User: A glutamate near the end of a target helix touches both chains of this antibody Fv. The target is a polymerase nucleotidyl transferase domain-containing protein from Clostridia.

Target: MAGTTAQERLTSVLRDFKRGVEEIYGHRLKRIVLYGSHARGDAREDSDVDILLILGDPVNSADERAKLSELILELCLEHDVVLSVLPIGESTYATGKQPFLRNVRREGVVVA

Starting Fv: VH: QVQLVESGGGVVQPGRSLRLSCAASGFTFSDYAMHWVRQAPGKGLEWVAIIRRRENQKYYADSVKGRFTISRDNSKNTLHLQMNSLRAEDTAIYYCARNGSYSSDGSSAARFEVWGQGTTVTVSS VL: QSVLTQPPSVSEAPRQRVTISCSGSSSNDGFRRVNWYQQFPGKAPKLLIYYNDKRASGVSDRFSGSKSGTSASLAISGLQSEDEAYYYCAAIDVSQRGFVFGGGTKLTVL

Predicted structure:
Amino acid sequence: MAGTTAQERLTSVLRDFKRGVEEIYGHRLKRIVLYGSHARGDAREDSDVDILLILGDPVNSADERAKLSELILELCLEHDVVLSVLPIGESTYATGKQPFLRNVRREGVVVA
Amino acid sequence: QVQLVESGGGVVQPGRSLRLSCAASGFTFSDYAMHWVRQAPGKGLEWVAIIRRRENQKYYADSVKGRFTISRDNSKNTLHLQMNSLRAEDTAIYYCARNGSYSSDGSSAARFEVWGQGTTVTVSS
Amino acid sequence: QSVLTQPPSVSEAPRQRVTISCSGSSSNDGFRRVNWYQQFPGKAPKLLIYYNDKRASGVSDRFSGSKSGTSASLAISGLQSEDEAYYYCAAIDVSQRGFVFGGGTKLTVL
């Protein structure tokens, strides 16, 4: 089942997202992590693509979402997906102890 | 054979409503986002609306937002456009269009790959 | 509001090459994928080019697309009388959360 429509869509959206955030952030881009059902391998066809975007500090979530909004919308329309992006600071990702962050570090798939 | 067939066009007075339908065949309808695109007499193409594979993911051109509703019935392989508060500038041929397929080259699906032949809506007093 | 600008008309002699331009706004920072459509009078549009430069199935290699910055081009080589039609570019319009067409270009083969 390699190369299914769902897997091809996931690969394409992640490639385009990576390129887009590299252009927006440059050296501030530290890591891109896929999490949620797509990372676990139990995604449905219509599951959200959940992304944790690790950026150089400082990070204000609202400001970063504003910078990303056009990229996210374009990719959602281009690839027919729901793309959910959570920006966080590098120090928060490295040292955060919240259950969510522990789960992402354990189960996430590093894209870049 | 992939086919889209529109119906429901006609002549109506301004302020009235009309419902267009598009019957799809020859492909798995539920796998594709669907569009309406219109063309006024002697004018260019205008995108009207998209409904993505899930019915709750809909977007509209500014010119029709609040007046038109796109919907789909995947069990009947049909796409619909409910057009309320019709205006003279809504006079056009309305085309049903299917989004593109993904391919192994990783290109996007965002294109109008299959078109119906259109149905004509005339809004006049 | 995003706008795709095309010349209203172009003309060229048979067997020659013609290009049709499509210019977008700067808000299309490298992610706008331009598609091209051909329309004969009284007929539905037909997809020619997608993703800037990929030919749709069954489209002659006389048709090609390109994109540089906010500008895209459709080129038609070896012009034939049956190429006489309207040509439209289209792209995602983030301002509407949807799509936009250019105004269309009428190609006349002299």

What surrounds that glutamate?

Model: It is Glu78, flanked by hydrophobic Leu73 and Leu77 and acidic Glu74 and Asp80. Binder residues carry HC or LC for heavy or light chain, numbered sequentially along each; unmarked residues are the target's. All structures and binding outcomes here are model predictions, not measurements.

User: With the starting Fv as template, what does HC R52M/N56D do in CDR-H2?

Model: HC Arg52 forms a salt bridge with Asp80 and hydrogen-bonds to the Cys76 and Val81 backbones; HC Asn56 has no steady contact. Predicted binding is stronger, so this mutant becomes the template. HC Met52 packs against Leu77 and Asp80, while HC Asp56 stays unengaged. Hydrophobic packing may suit this spot, but neither change is isolated.

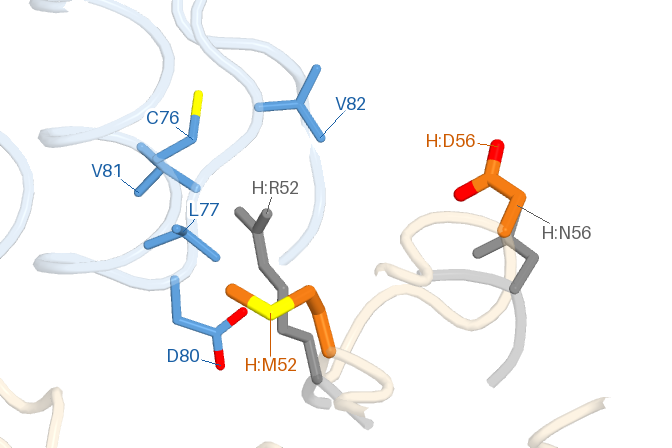
HC R52M/N56D near Cys76, Leu77 and Asp80, with old side chains gray, new ones orange and target residues blue. Each close-up shows one of several predicted models, with close polar atoms joined by dashes; the description keeps to bonds found in a majority of the models.

User: What about HC Y59W with LC R32S?

Model: HC Tyr59 rests on Leu73 and Leu77, and LC Arg32, in CDR-L1, hydrogen-bonds to Glu74 through its backbone. The pair is computed to be strongly unfavorable. The pose shifts: HC Trp59 reaches Ser69, Ile72 and Leu73, and LC Ser32 makes no steady contact. The larger ring may displace the binder.

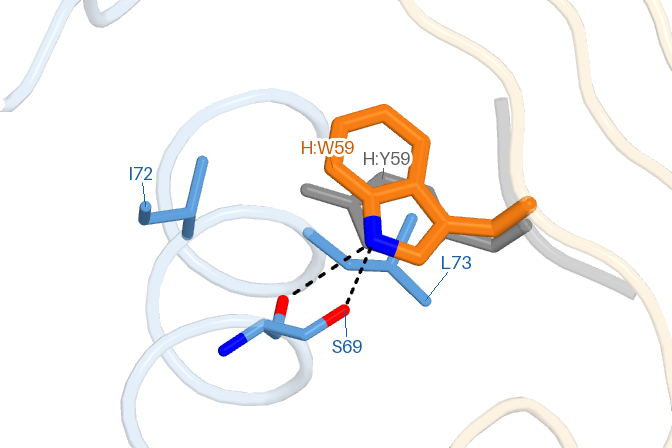
HC Y59W with Ser69, Ile72 and Leu73.

User: And HC M52R/A110T?

Model: HC Met52 packs against Leu77 and Asp80; HC Ala110, in CDR-H3, grazes Leu77 and Glu78. Predicted binding is much weaker. No reliable pose emerges, so contacts cannot show which change is responsible.

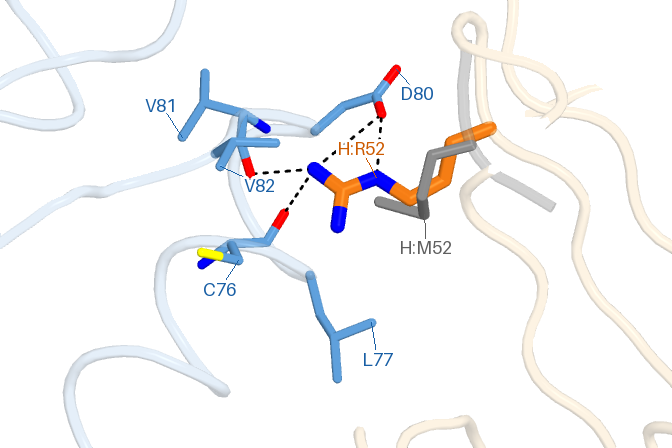
HC M52R near Cys76, Leu77 and Asp80.

User: How does HC Y59K with LC G98H fare?

Model: HC Tyr59 covers both leucines, and LC Gly98, in CDR-L3, brushes Leu77. This is computed to be very unfavorable, with no dependable placement. Lysine may cover leucines poorly, or histidine may crowd them.

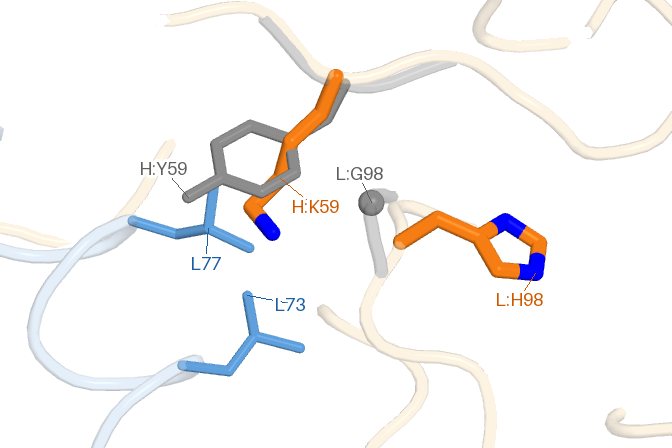
HC Y59K and LC G98H with Leu73 and Leu77.

User: What does LC I92L do?

Model: LC Ile92 sits against Leu77 and Glu78. Predicted binding is far weaker. LC Leu92 contacts Glu74 and Leu77 instead, the pose moves, and HC Arg53 loses its salt bridge to Glu45. These side chains are isomers, so branching shape probably matters.

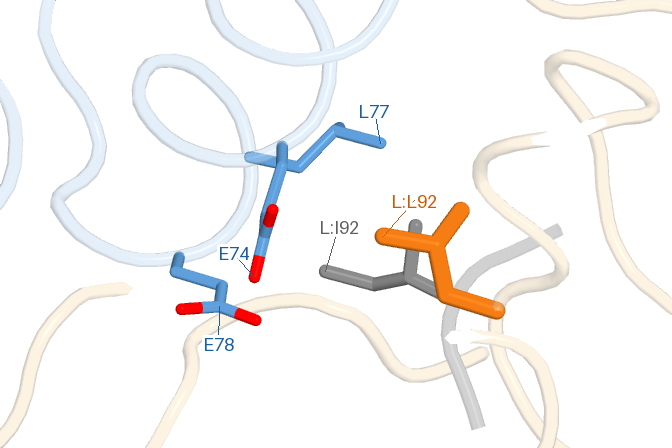
LC I92L with Glu74, Leu77 and Glu78.

User: What about HC G106P with LC G98D?

Model: The HC Gly106 backbone hydrogen-bonds to Ser12, and LC Gly98 lies just within reach of Leu77. The combination is computed to be highly unfavorable, and its pose is uncertain. Proline may distort CDR-H3, or aspartate may sit badly beside leucine.

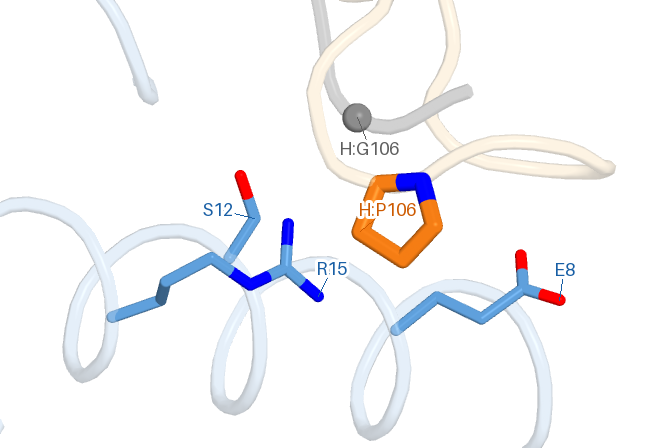
HC G106P with Glu8, Ser12 and Arg15.

User: And HC S107N?

Model: HC Ser107 has no steady target contact. The change is computed to be favorable and joins the template. HC Asn107 makes none either, but HC Ser108 gains a hydrogen bond to Glu78, suggesting an indirect effect on loop shape.

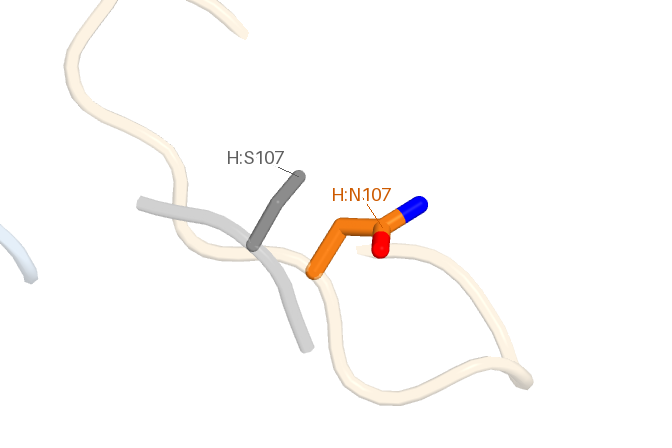
HC S107N, with no target residue close enough to draw.

User: What happens with HC R53K and LC R97N?

Model: HC Arg53 forms salt bridges with Glu45 and Asp80 despite nearby Arg9, and LC Arg97 leans on Leu73. Predicted binding is much weaker, with no trustworthy pose. Lysine keeps the charge but may not span both acids, and asparagine may fall short of Leu73.

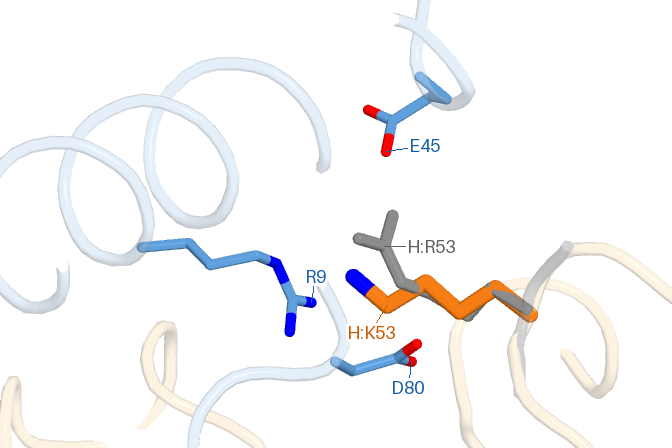
HC R53K with Arg9, Glu45 and Asp80.

User: What about LC R32Y/G98L?

Model: In this template LC Arg32 pairs with Glu23, while LC Gly98 skims Leu77. Together the changes are computed to be strongly unfavorable, and the binder cannot be placed reliably. Lost charge or added bulk could be responsible.

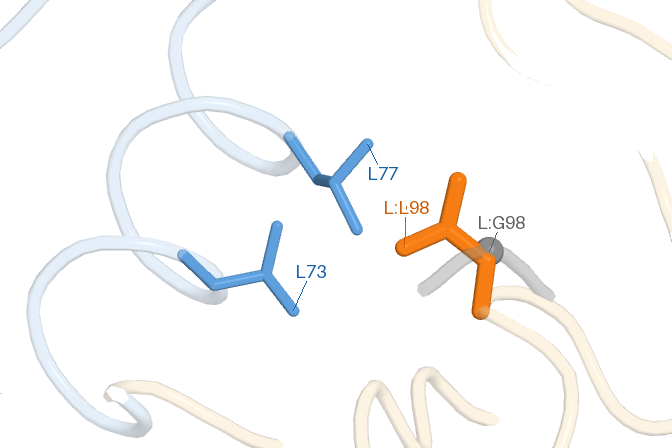
LC G98L with Leu73 and Leu77.

User: How about HC M52R/A109P?

Model: HC Met52 touches Leu77 and Asp80, and HC Ala109 shares a backbone hydrogen bond with Glu78. Predicted binding is far weaker. HC Arg52 regains its original contacts, and HC Pro109, unable to donate that bond, packs against His79. HC Tyr59 leaves Leu73 and LC Phe99 leaves Leu77, so poorer leucine coverage may contribute.

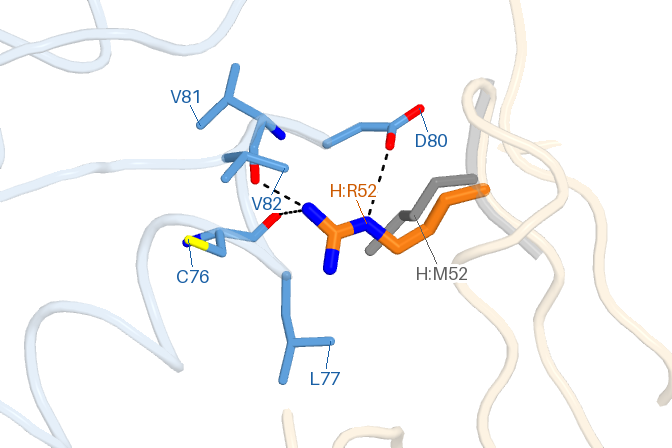
HC M52R near Cys76, Asp80 and Val81.

User: And HC A110G?

Model: HC Ala110 now packs against Glu78 and bonds with it backbone to backbone. Removing its methyl is computed to be very unfavorable. HC Gly110 disengages, HC Ser108 stops packing on Glu78, and the pose shifts. Glycine probably loosens the loop.

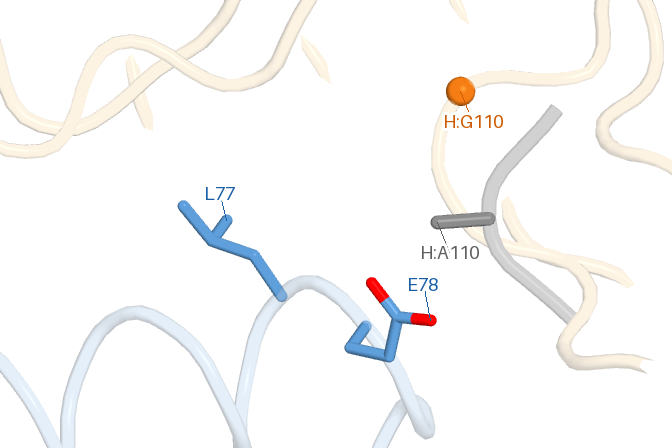
HC A110G with Leu77 and Glu78.

User: What does HC S108T do?

Model: HC Ser108 touches and hydrogen-bonds to Glu78. Predicted binding is about the same, and the template stands. HC Thr108 keeps both contacts and adds a bond to the Glu78 backbone; either hydroxyl seems adequate.

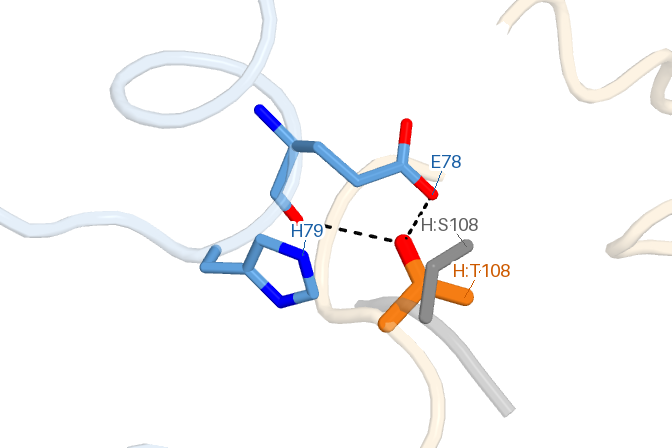
HC S108T with Glu78 and His79.

User: What about HC R53K/S103I?

Model: HC Arg53 links Glu45 and Asp80; HC Ser103 only grazes Glu8. This mutant is computed to be highly unfavorable, with an unresolved pose. Lysine is again suspect, though never tested alone.

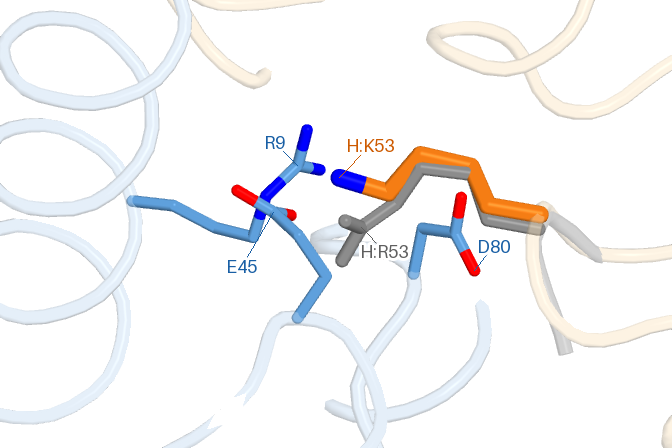
HC R53K with Arg9, Glu45 and Asp80.

User: And HC R54H with LC G98W?

Model: HC Arg54 pairs with Asp48 and contacts Asp46 and Val82; LC Gly98 brushes Leu77. Predicted binding is much weaker, and no convincing pose appears. Shorter, mostly neutral histidine may miss Asp48, or tryptophan may not fit.

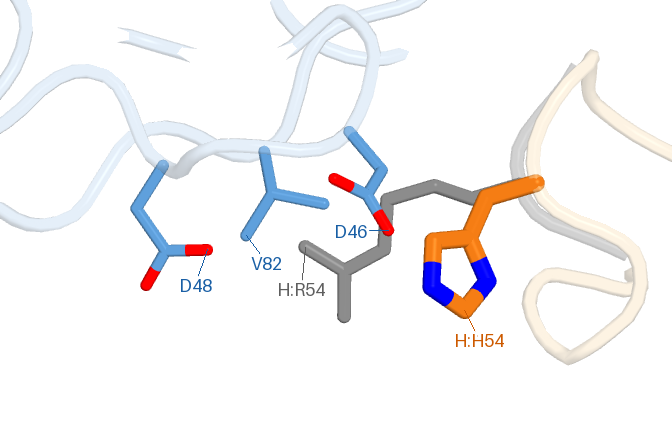
HC R54H with Asp46, Asp48 and Val82.

User: How does HC A110S fare?

Model: HC Ala110 holds Glu78 through packing and a backbone bond. The change is computed to be roughly neutral and is not adopted. HC Ser110 preserves both contacts, suggesting that a small side chain suffices where glycine does not.

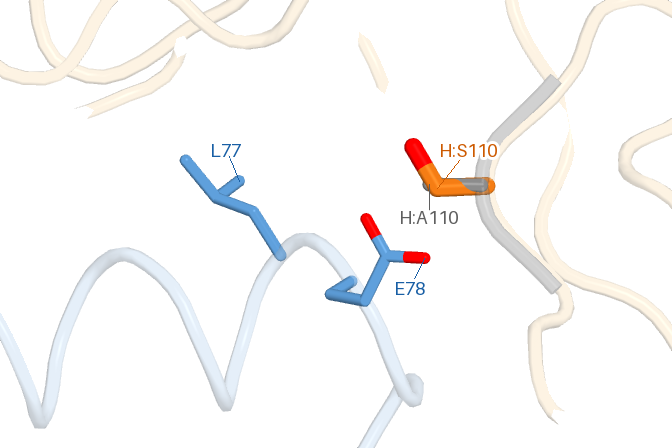
HC A110S with Leu77 and Glu78.

User: What about HC R53N?

Model: Besides its salt bridges, HC Arg53 hydrogen-bonds to the Asp80 backbone. Predicted binding is far weaker. The binder adopts a different pose, with HC Asn53 against Glu70. This single change suggests that arginine anchors the orientation.

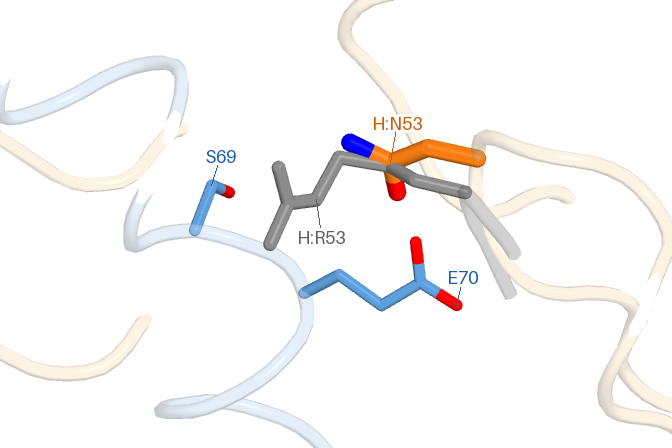
HC R53N with Ser69 and Glu70.

User: And HC A109P with LC D29K?

Model: HC Ala109 bonds to the Glu78 backbone, and LC Asp29 lightly touches Glu74. The pair is computed to be favorable and becomes the template. HC Pro109 only grazes Glu78, HC Ala110 loses its backbone bond, and HC Gly106 regains one to Ser12. LC Lys29 still scarcely touches Glu74. Reversing the charge near that acid may help, but the contacts do not explain the gain. Proline's opposite outcome alongside HC M52R suggests its effect depends on context or is outweighed.

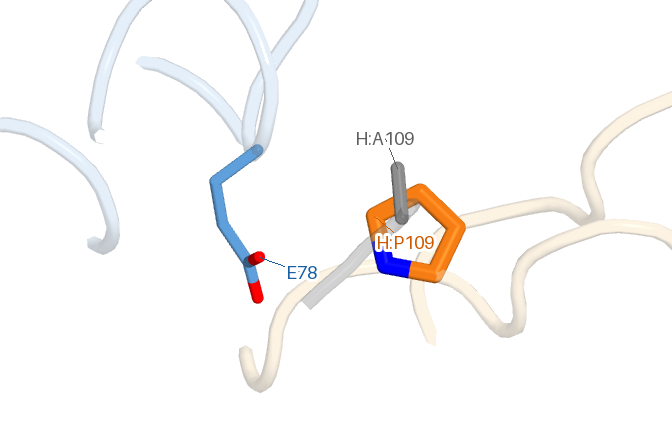
HC A109P with Glu78.

User: Which design is best overall?

Model: This one, carrying HC R52M/N56D/S107N/A109P and LC D29K. Its predicted binding is much stronger than the starting Fv's, and its interface is modelled confidently.

Final Fv: VH: QVQLVESGGGVVQPGRSLRLSCAASGFTFSDYAMHWVRQAPGKGLEWVAIIMRREDQKYYADSVKGRFTISRDNSKNTLHLQMNSLRAEDTAIYYCARNGSYSSDGNSPARFEVWGQGTTVTVSS VL: QSVLTQPPSVSEAPRQRVTISCSGSSSNKGFRRVNWYQQFPGKAPKLLIYYNDKRASGVSDRFSGSKSGTSASLAISGLQSEDEAYYYCAAIDVSQRGFVFGGGTKLTVL

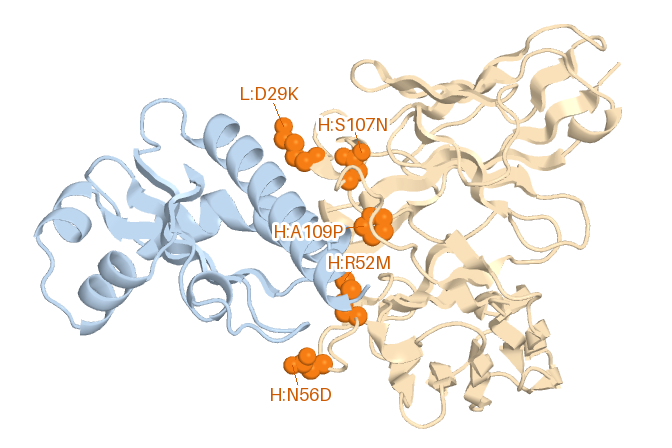
The final complex, with the target pale blue, the binder pale orange and side chains differing from the start as orange spheres.

User: What does this target want from a binder?

Model: The predictions favor positive charges facing its acids: HC Arg53 at Glu45 and Asp80 most clearly, with HC Arg54 at Asp48, LC Arg32 at Glu74, and LC Arg33 at Asp16 and Glu78. Around Leu73 and Leu77 they favor fitted hydrophobic packing from HC Met52, HC Tyr59 and LC Ile92. At Glu78, they accept serine or threonine at HC 108 and alanine or serine at HC 110, with HC Asn107 apparently helping indirectly.

They disfavor HC Asn53, HC Gly110 and LC Leu92, each tested alone. With less certainty, because these changes come only in pairs, they argue against HC Lys53, restoring HC Arg52, or replacing HC Tyr59, LC Arg32 or LC Gly98.